# Designing a minibinder for a DUF6461 protein

How does a small protein grip a surface that mixes charged, polar and aromatic side chains? Its greasy groups need something to lie against, while any charge it buries needs a partner to replace water. That is the problem posed by this site on a DUF6461 domain-containing protein from Microtetraspora.

The target sequence is: MSSVTGVMVAHYDELLDELRQLDPYITEAMAWVVVRGRDVRLTVDDVVSRLGGDSGTISRRLPLPPSADPTAAAFEQRGDNVLIVASNTYGFSRPEVLAALTKDAQAWGFWWLVNNAHKLFYAADGHLVTTVQIPDFDGHLPCGGENPQALDSYLDGLRALAEEKCEDDEAGDYGVSYPDWPTALATVEAMTGVRLEASWFMQEQLCVSRVPRLS

The starting 72-residue binder is: GLIKYVAAAYFLVDPNADPDKSAKRMRIYMVKAEDADEAVARLRRILADLGPVIFRLFRTDGFPPLHEERVR

Computed backbone of the complex, before any changes:
């Protein structure tokens, strides 16, 4: 569970391809986040409230509309975890949002935009503990946060990606398509034990149309 | 120095289908170039044999897209 494998990366590569069959542009901006309470189980209502949403407006519907989604987020209670999928991704980049989300709790996630803005993150107890970026061509894996090393045991997949990119760059072999987002999503699974399936998006989930802290 | 660019390239699942109405596969490409014109030229060469419908170019540190090219 702590190591990212090629099979896990392929799973998420296939998941993203399946989503694109619904809408070819649907994967240009997404966030996948798992939240777990420390001492008390957090509910979907609790998490919606932490994000500034109105839990009284939760409705069951498909989590992603066909295009240009104004929906703020979709949620699922899965045991001790609350799962979040959103297309309005910049909210999770803001430390104050993660602080509100993780009061007496932990959160792991990956958000991205097609312009390569992105962050893999671990937040806990009001703090942004670790951030990780998709590696560039220089052989290094950029890590930040209050404890940049806290996720080190989960990062073998991203480090292997960094090495591959560096070798290709040194050989002048540009234009390789790398499994960047699938590798980051696989890393979230490794950290949390929670797998995201394409079928999740084909089922009704608990949705909130307005989640102010995410906008 | 060289600047990093990202391209989202879209490919038809069925090559004979209507490009505007049909299922697509998307792949992300990264290239290094001195400027956007060179990045586009490199992407045209990389993508020539792959046959995308459209690609969109971004700088890795910027938004919105710098270039959009309908290949088909």
């Amino acid at each position: 569970m702590s190591s990212v494998t090629g099979v896990m990366v392929a799973h998420y590569d296939e998941l993203l391809d399946e989503l694109r069959q619904l809408d070819p542009y649907i994967t240009e901006a997404m966030a996948w986040v798992v939240v777990r309470g420390r001492d008390v189980r957090l509910t979907v209502d609790d998490v919606v409230s932490r994000l500034g949403g109105d839990s009284g407006t939760i409705s069951r519907r498909l989590p992603l509309p066909p295009s240009a989604d104004p929906t703020a987020a979709a949620f699922e209670q899965r045991g001790d975890n609350v799962l979040i999928v959103a297309s309005n991704t910049y909210g999770f980049s803001r430390p104050e949002v993660l602080a509100a989300l993780t009061k007496d709790a932990q959160a792991w996630g990956f958000w991205w935009l097609v312009n390569n803005a992105h962050k893999l993150f671990y937040a806990a107890d009001g703090h942004l503990v670790t951030t990780v970026q998709i590696p560039d061509f220089d052989g290094h894996l950029p890590c930040g946060g209050e404890n940049p090393q806290a996720l080190d045991s989960y990062l073998d997949g991203l480090r292997a990606l960094a090495e591959e990119k560096c070798e290709d760059d040194e050989a002048g072999d540009y234009g390789v398509s790398y499994p960047d987002w699938p590798t980051a999503l696989a890393t979230v699974e490794a950290m949390t034990g929670v797998r995201l399936e394409a079928s999740w998006f084909m089922q009704e989930q608990l949705c909130v149309s307005r989640v102010p802290r995410l906008s | 120095g060289l600047i990093k660019y990202v391209a989202a390239a879209y490919f038809l699942v069925d090559p004979n289908a209507d490009p505007d109405k049909s299922a697509k596969r998307m792949r992300i490409y990264m290239v290094k170039a001195e400027d956007a014109d060179e990045a586009v030229a490199r992407l045209r060469r990389i993508l020539a044999d792959l046959g995308p419908v459209i690609f969109r170019l971004f700088r890795t540190d910027g938004f919105p897209p710098l270039h959009e090219e309908r290949v088909r």

All structures and outcomes here come from computation, and none from experiment. Each step makes substitutions in the parent, the best design so far.

## 1. Positions 26 and 60

What follows from Met26 to Ser together with Thr60 to Tyr? Met26, on the binder's second strand, rests against target Arg20 and Trp181, and its backbone hydrogen-bonds to Arg20. Thr60, in a loop, only grazes target Asn115 and Asn116.

The pair is predicted to weaken binding, and the parent stays. No reliable bound structure emerges, so lost methionine packing and crowding by tyrosine are both only possibilities.

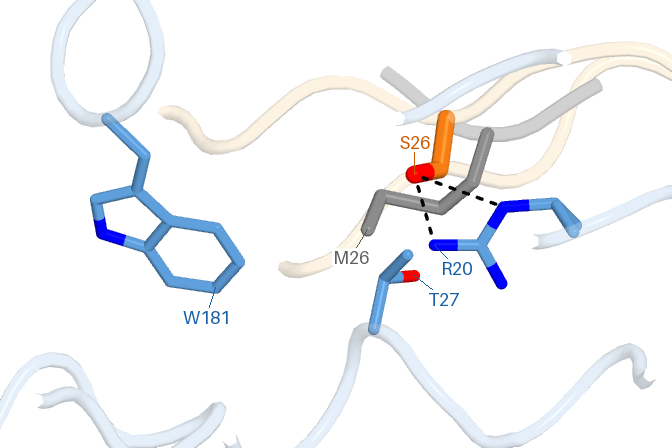
Met26 to Ser near target Arg20 and Trp181, with the old side chain gray, the new one orange and target residues blue. Throughout, dashed lines are the polar contacts of just the one model drawn; the description keeps to bonds found in a majority of the models.

## 2. Position 4

Lys4, on the first strand, lies against target Asp136 and forms a salt bridge with it. What does Lys4 to Arg do?

It is predicted to be neutral and is not kept. Arginine retains the salt bridge, suggesting that either positive side chain serves here.

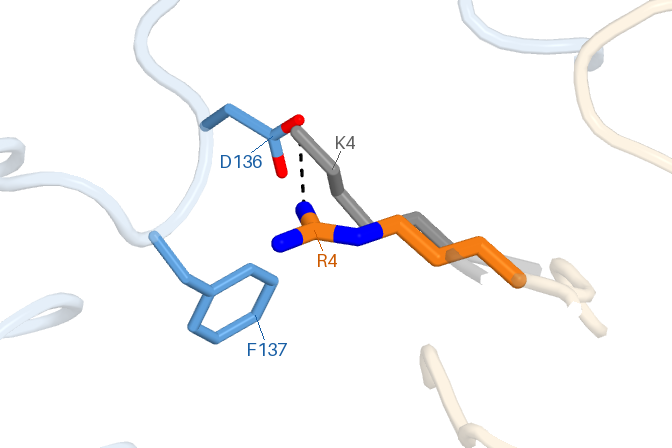
Lys4 to Arg, with target Asp136 and Phe137.

## 3. Position 30

Met30, on the second strand, touches target Phe137. How does Met30 to Phe fare?

Predicted affinity is about the same, so methionine stays. The ring meets Phe137 and also target Asn116, Lys165 and Asp180. These added neighbors are polar, which may be why wider hydrophobic coverage earns nothing.

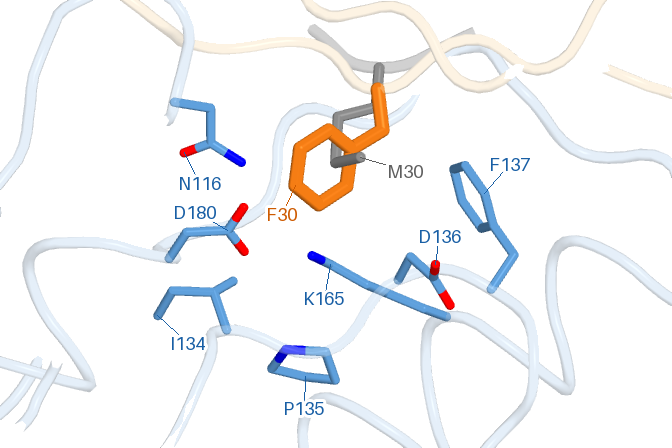
Met30 to Phe, with target Asn116, Phe137, Lys165 and Asp180.

## 4. Position 27

Arg27, on the second strand, pairs with target Asp17 but also sits near the like charge of target Arg20. What comes of Arg27 to Ser?

Predicted binding is essentially unchanged, and the parent stands. Serine merely brushes target Ser177. An attraction and a repulsion disappear together, and they may roughly cancel.

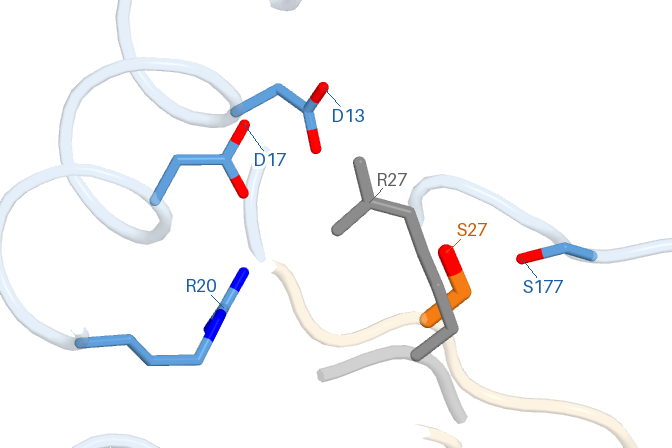
Arg27 to Ser, with target Asp17, Arg20 and Ser177.

## 5. Positions 56 and 63

Arg56, on the third strand, forms a salt bridge with target Glu28, while loop residue Phe63 leans on target Asn115. What happens with Arg56 to Ala and Phe63 to Ile?

The variant is a poorer predicted binder and is dropped. Its placement on the target is too uncertain to interpret. Losing the charge pair, the ring or both could be responsible.

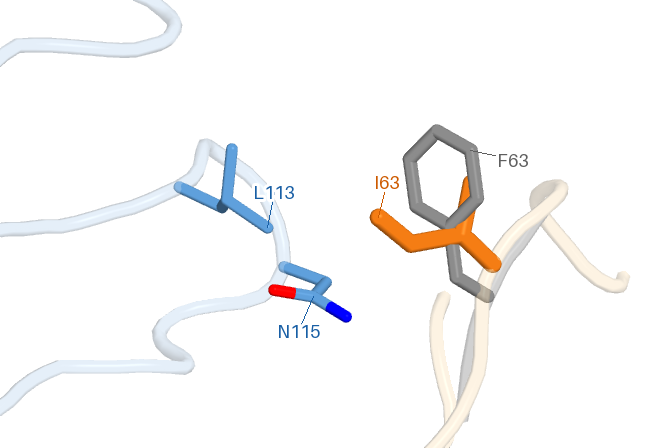
Phe63 to Ile, with target Leu113 and Asn115.

## 6. Positions 43 and 63

Leu43, in the binder's helix, has no lasting target contact, and Phe63 lies against target Asn115. What about Leu43 to Ile with Phe63 to Trp?

Predicted affinity is higher, and both substitutions enter the parent. Ile43 makes no lasting contact either, and Trp63 only skims target Val114 and Asn115. However, binder Asp61 gains hydrogen bonds to the backbone of target Asn115 and Ala117. The loop may be better seated, though neither substitution can be credited alone.

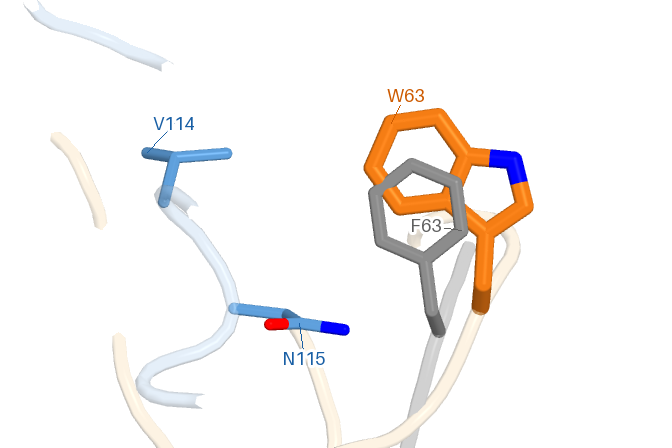
Phe63 to Trp, with target Val114 and Asn115.

## 7. Positions 30 and 58

Met30 contacts target Phe137, and Phe58, on the third strand, covers target Val114 and Asn115. How do Met30 to Val and Phe58 to Tyr compare?

Together they are computed to be unfavorable and are set aside. Both new residues keep the same partners, while binder Lys24 slips off target Pro24. These contacts do not clearly explain the decline.

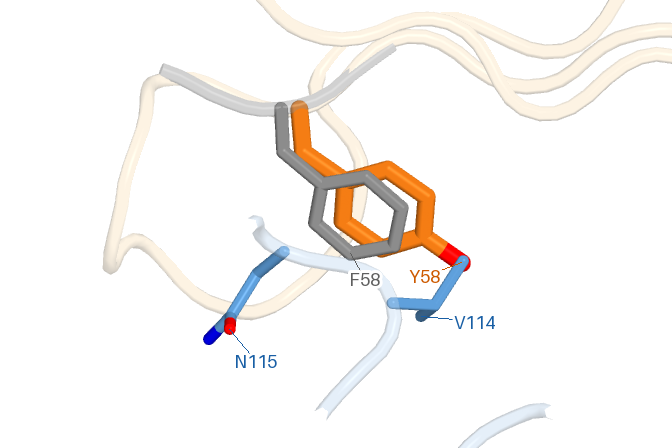
Phe58 to Tyr, with target Val114 and Asn115.

## 8. Positions 30 and 58

With Met30 still on target Phe137 and Phe58 on target Val114 and Asn115, what results from Met30 to Lys and Phe58 to Thr?

Predicted affinity is lower, leaving the parent in place. Lys30 forms salt bridges with target Asp136 and Asp180, but approaches the positive target Lys165, and binder Lys4 loses its own bridge to Asp136. Thr58 no longer reaches Val114. Repulsion and lost packing may outweigh the new charge pairs.

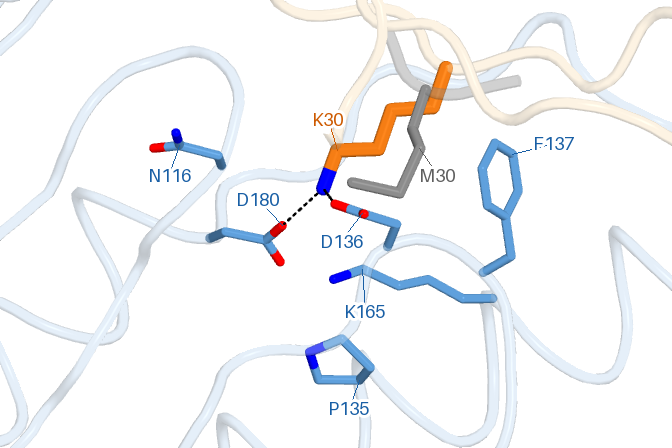
Met30 to Lys, with target Asp136, Phe137, Lys165 and Asp180.

## 9. Position 30

What does Met30 to Arg do by itself, replacing the side chain that rests on target Phe137?

It is predicted to strengthen binding greatly and joins the parent. Arg30 keeps Phe137, extends to target Lys165, Tyr174 and Tyr178, and hydrogen-bonds to Tyr178 and the backbone of target Asp136. Binder Lys4 shifts from Asp136 to Phe137.

Arg30 makes no salt bridge here. The likely advantage is a long side chain whose flat guanidinium tip can both lie among aromatic rings and donate hydrogen bonds.

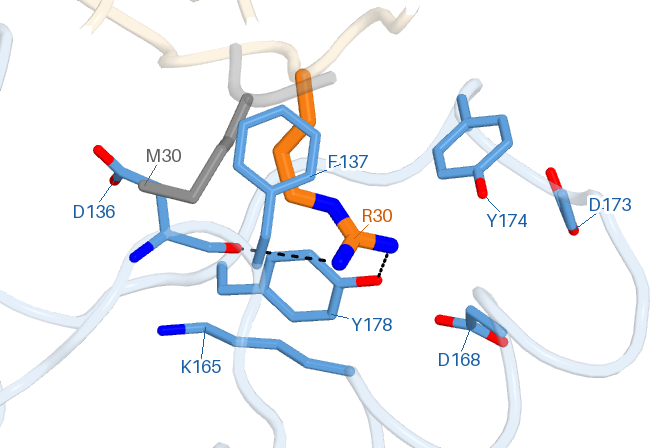
Met30 to Arg, with target Asp136, Phe137, Lys165, Tyr174 and Tyr178.

## 10. Positions 30 and 63

Arg30 holds the target's Asp136 backbone and nearby aromatics, while Trp63 now lies on target Val114. What is the effect of Arg30 to Tyr with Trp63 to His?

The result is a far poorer predicted binder and is discarded. Tyr30 touches target Phe137 and Tyr178 and hydrogen-bonds to target Asp180, but lacks arginine's bonds to Asp136 and Tyr178. His63 moves to target Tyr90. Either change could contribute.

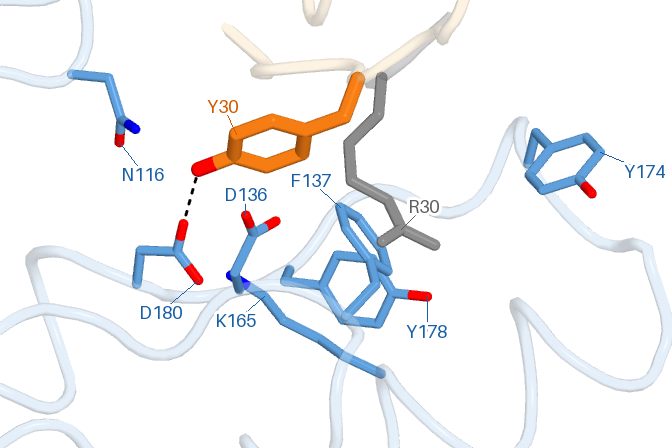
Arg30 to Tyr, with target Asp136, Phe137, Tyr178 and Asp180.

## 11. Positions 5 and 30

Tyr5, on the first strand, grazes target Phe137, and Arg30 hydrogen-bonds to target Asp136 and Tyr178. Where do Tyr5 to Phe and Arg30 to Phe lead?

The combination is predicted to be deleterious and is not adopted. Phe5 has no persistent contact, and Phe30 touches only target Asn116 and Phe137. Its ring cannot supply arginine's hydrogen bonds, a plausible cause, although position 5 may also matter.

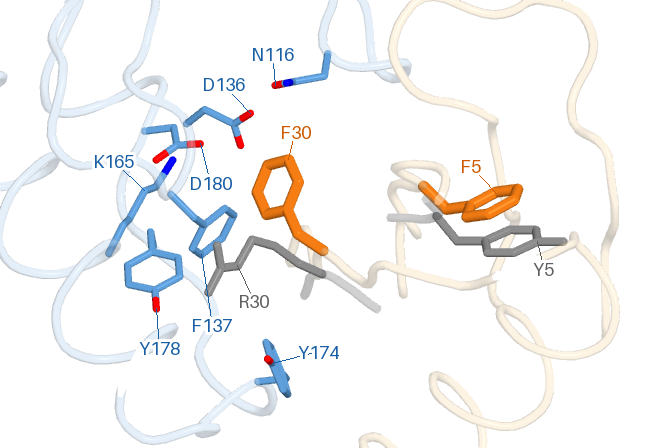
Arg30 to Phe and Tyr5 to Phe, with target Asn116, Asp136, Phe137 and Tyr178.

## 12. Positions 6 and 24

Val6, on the first strand, now touches target Asn115 and Asp136. Lys24, on the second, rests on target Pro24. What do Val6 to Arg and Lys24 to Trp bring?

They are computed to be favorable, and both carry forward. Arg6 forms salt bridges with target Asp136 and Asp180 and hydrogen-bonds to target Asn116 and the Val114 backbone. Trp24 stays on Pro24. Arginine seems to suit this acidic, polar patch, but a broad ring against proline could also help.

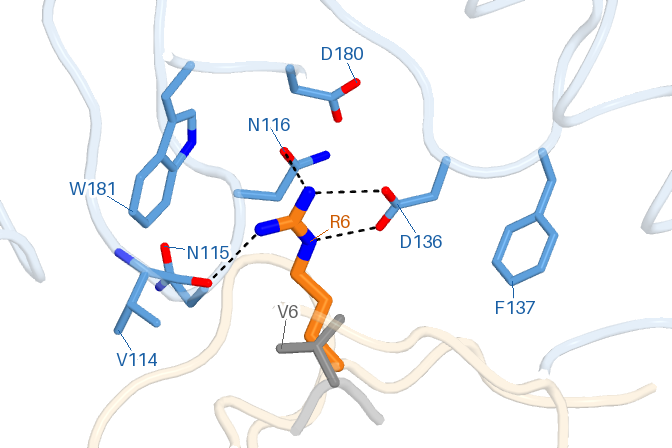
Val6 to Arg, with target Val114, Asn116, Asp136 and Asp180.

## 13. Positions 6 and 32

Arg6 pairs with target Asp136 and Asp180. Lys32, on the second strand, touches target Phe137 and pairs with target Asp169. How do Arg6 to Ile and Lys32 to Glu fare?

They are predicted to weaken binding, so the parent remains. Ile6 contacts target Asn115, Asp136 and Phe137 without polar bonds, and Glu32 keeps only Phe137. Binder Arg30 also loses hold of target Tyr178. The missing charge pairs probably contribute.

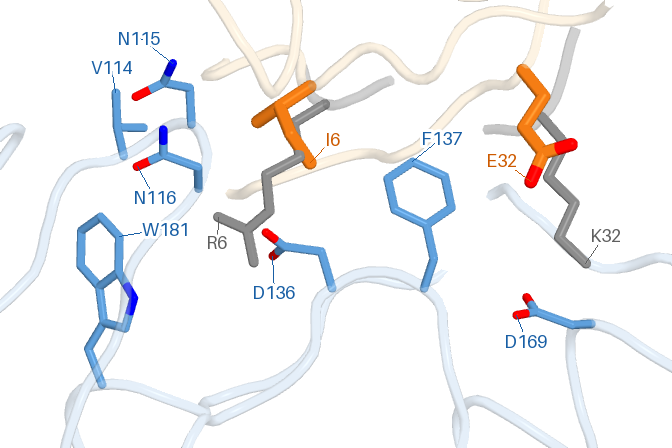
Arg6 to Ile and Lys32 to Glu, with target Asn116, Asp136, Phe137 and Asp169.

## 14. Position 32

What does Lys32 to Glu do alone, at the residue that meets target Phe137 and Asp169?

Predicted affinity is lower, and lysine stays. Glu32 still touches Phe137, but binder Arg30 takes over the Asp169 salt bridge and loses its hydrogen bonds to target Tyr178 and the Lys165 backbone. Reversing the charge appears to disturb neighboring bonds too. Since this substitution suffices for a decline, the previous step cannot establish a cost for Ile6.

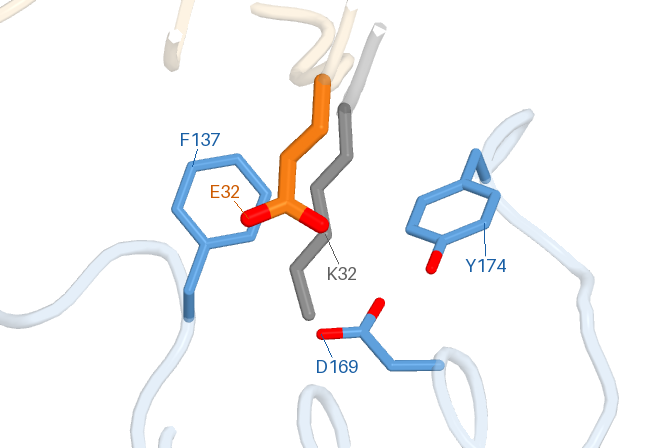
Lys32 to Glu, with target Phe137, Asp169 and Tyr174.

## 15. Positions 30 and 60

Arg30 hydrogen-bonds to target Tyr178 and the backbone of target Asp136 and Lys165. Thr60 lightly touches target Asn115, Asn116 and Asp136. What follows from Arg30 to Trp and Thr60 to Phe?

Predicted affinity is much lower, and neither is kept. Trp30 lies against target Phe137, Asp169, Tyr174 and Tyr178 but makes no hydrogen bonds to them. Phe60 reaches Phe137, and binder Arg6 loses its bridge to Asp136. Added bulk apparently cannot replace the polar network, though the two effects are not separable.

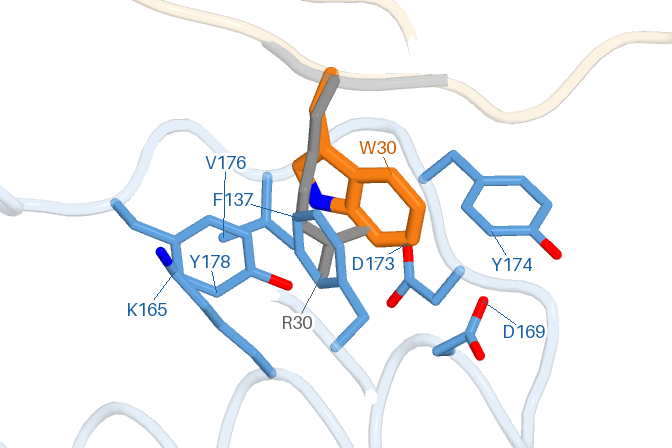
Arg30 to Trp, with target Phe137, Asp169, Tyr174 and Tyr178.

## 16. Position 62

Loop residue Gly62 hydrogen-bonds through its backbone to target Asn115. What does Gly62 to Ala change?

It is predicted to be neutral, and glycine is retained. The bond persists, suggesting that the loop has room for a methyl group.

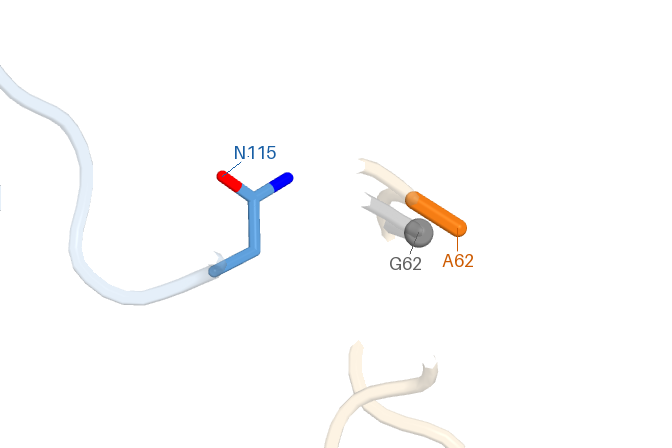
Gly62 to Ala, with target Asn115.

## What the predictions favor

The best design comes from step 12 and is a far better predicted binder than the start, with a confidently modelled interface. It carries Val6 to Arg, Lys24 to Trp, Met30 to Arg, Leu43 to Ile and Phe63 to Trp.

Its sequence is: GLIKYRAAAYFLVDPNADPDKSAWRMRIYRVKAEDADEAVARIRRILADLGPVIFRLFRTDGWPPLHEERVR

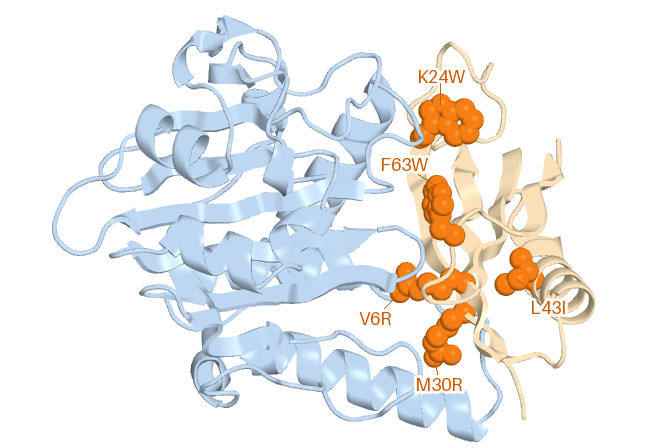
The final complex, with the target pale blue, the binder pale orange and side chains that differ from the start as orange spheres.

Above all, the predictions favor arginine at binder position 30, lying against target Phe137 and Tyr178 while hydrogen-bonding to Tyr178 and the target backbone. They also favor a positive side chain at 32 facing target Asp169. Arg6, beside target Asp136 and Asp180, is supported jointly with Trp24, as Trp63 is with Ile43.

Around this center, binder Met26 and Ile28 cover target Trp181, Phe58 covers target Val114, Tyr10 and Arg56 engage target Glu28, and the backbone at 61 and 62 holds target Asn115. These contacts look worth preserving, although their individual contributions are unresolved. Positions 4, 27 and 62 tolerate the substitutions tried.

The models argue against a negative charge at 32 and, on evidence from paired substitutions, against trading Arg30 for an aromatic ring or adding one at 60. In these predictions, the target favors side chains that combine packing with well-placed hydrogen bonds over bulk alone.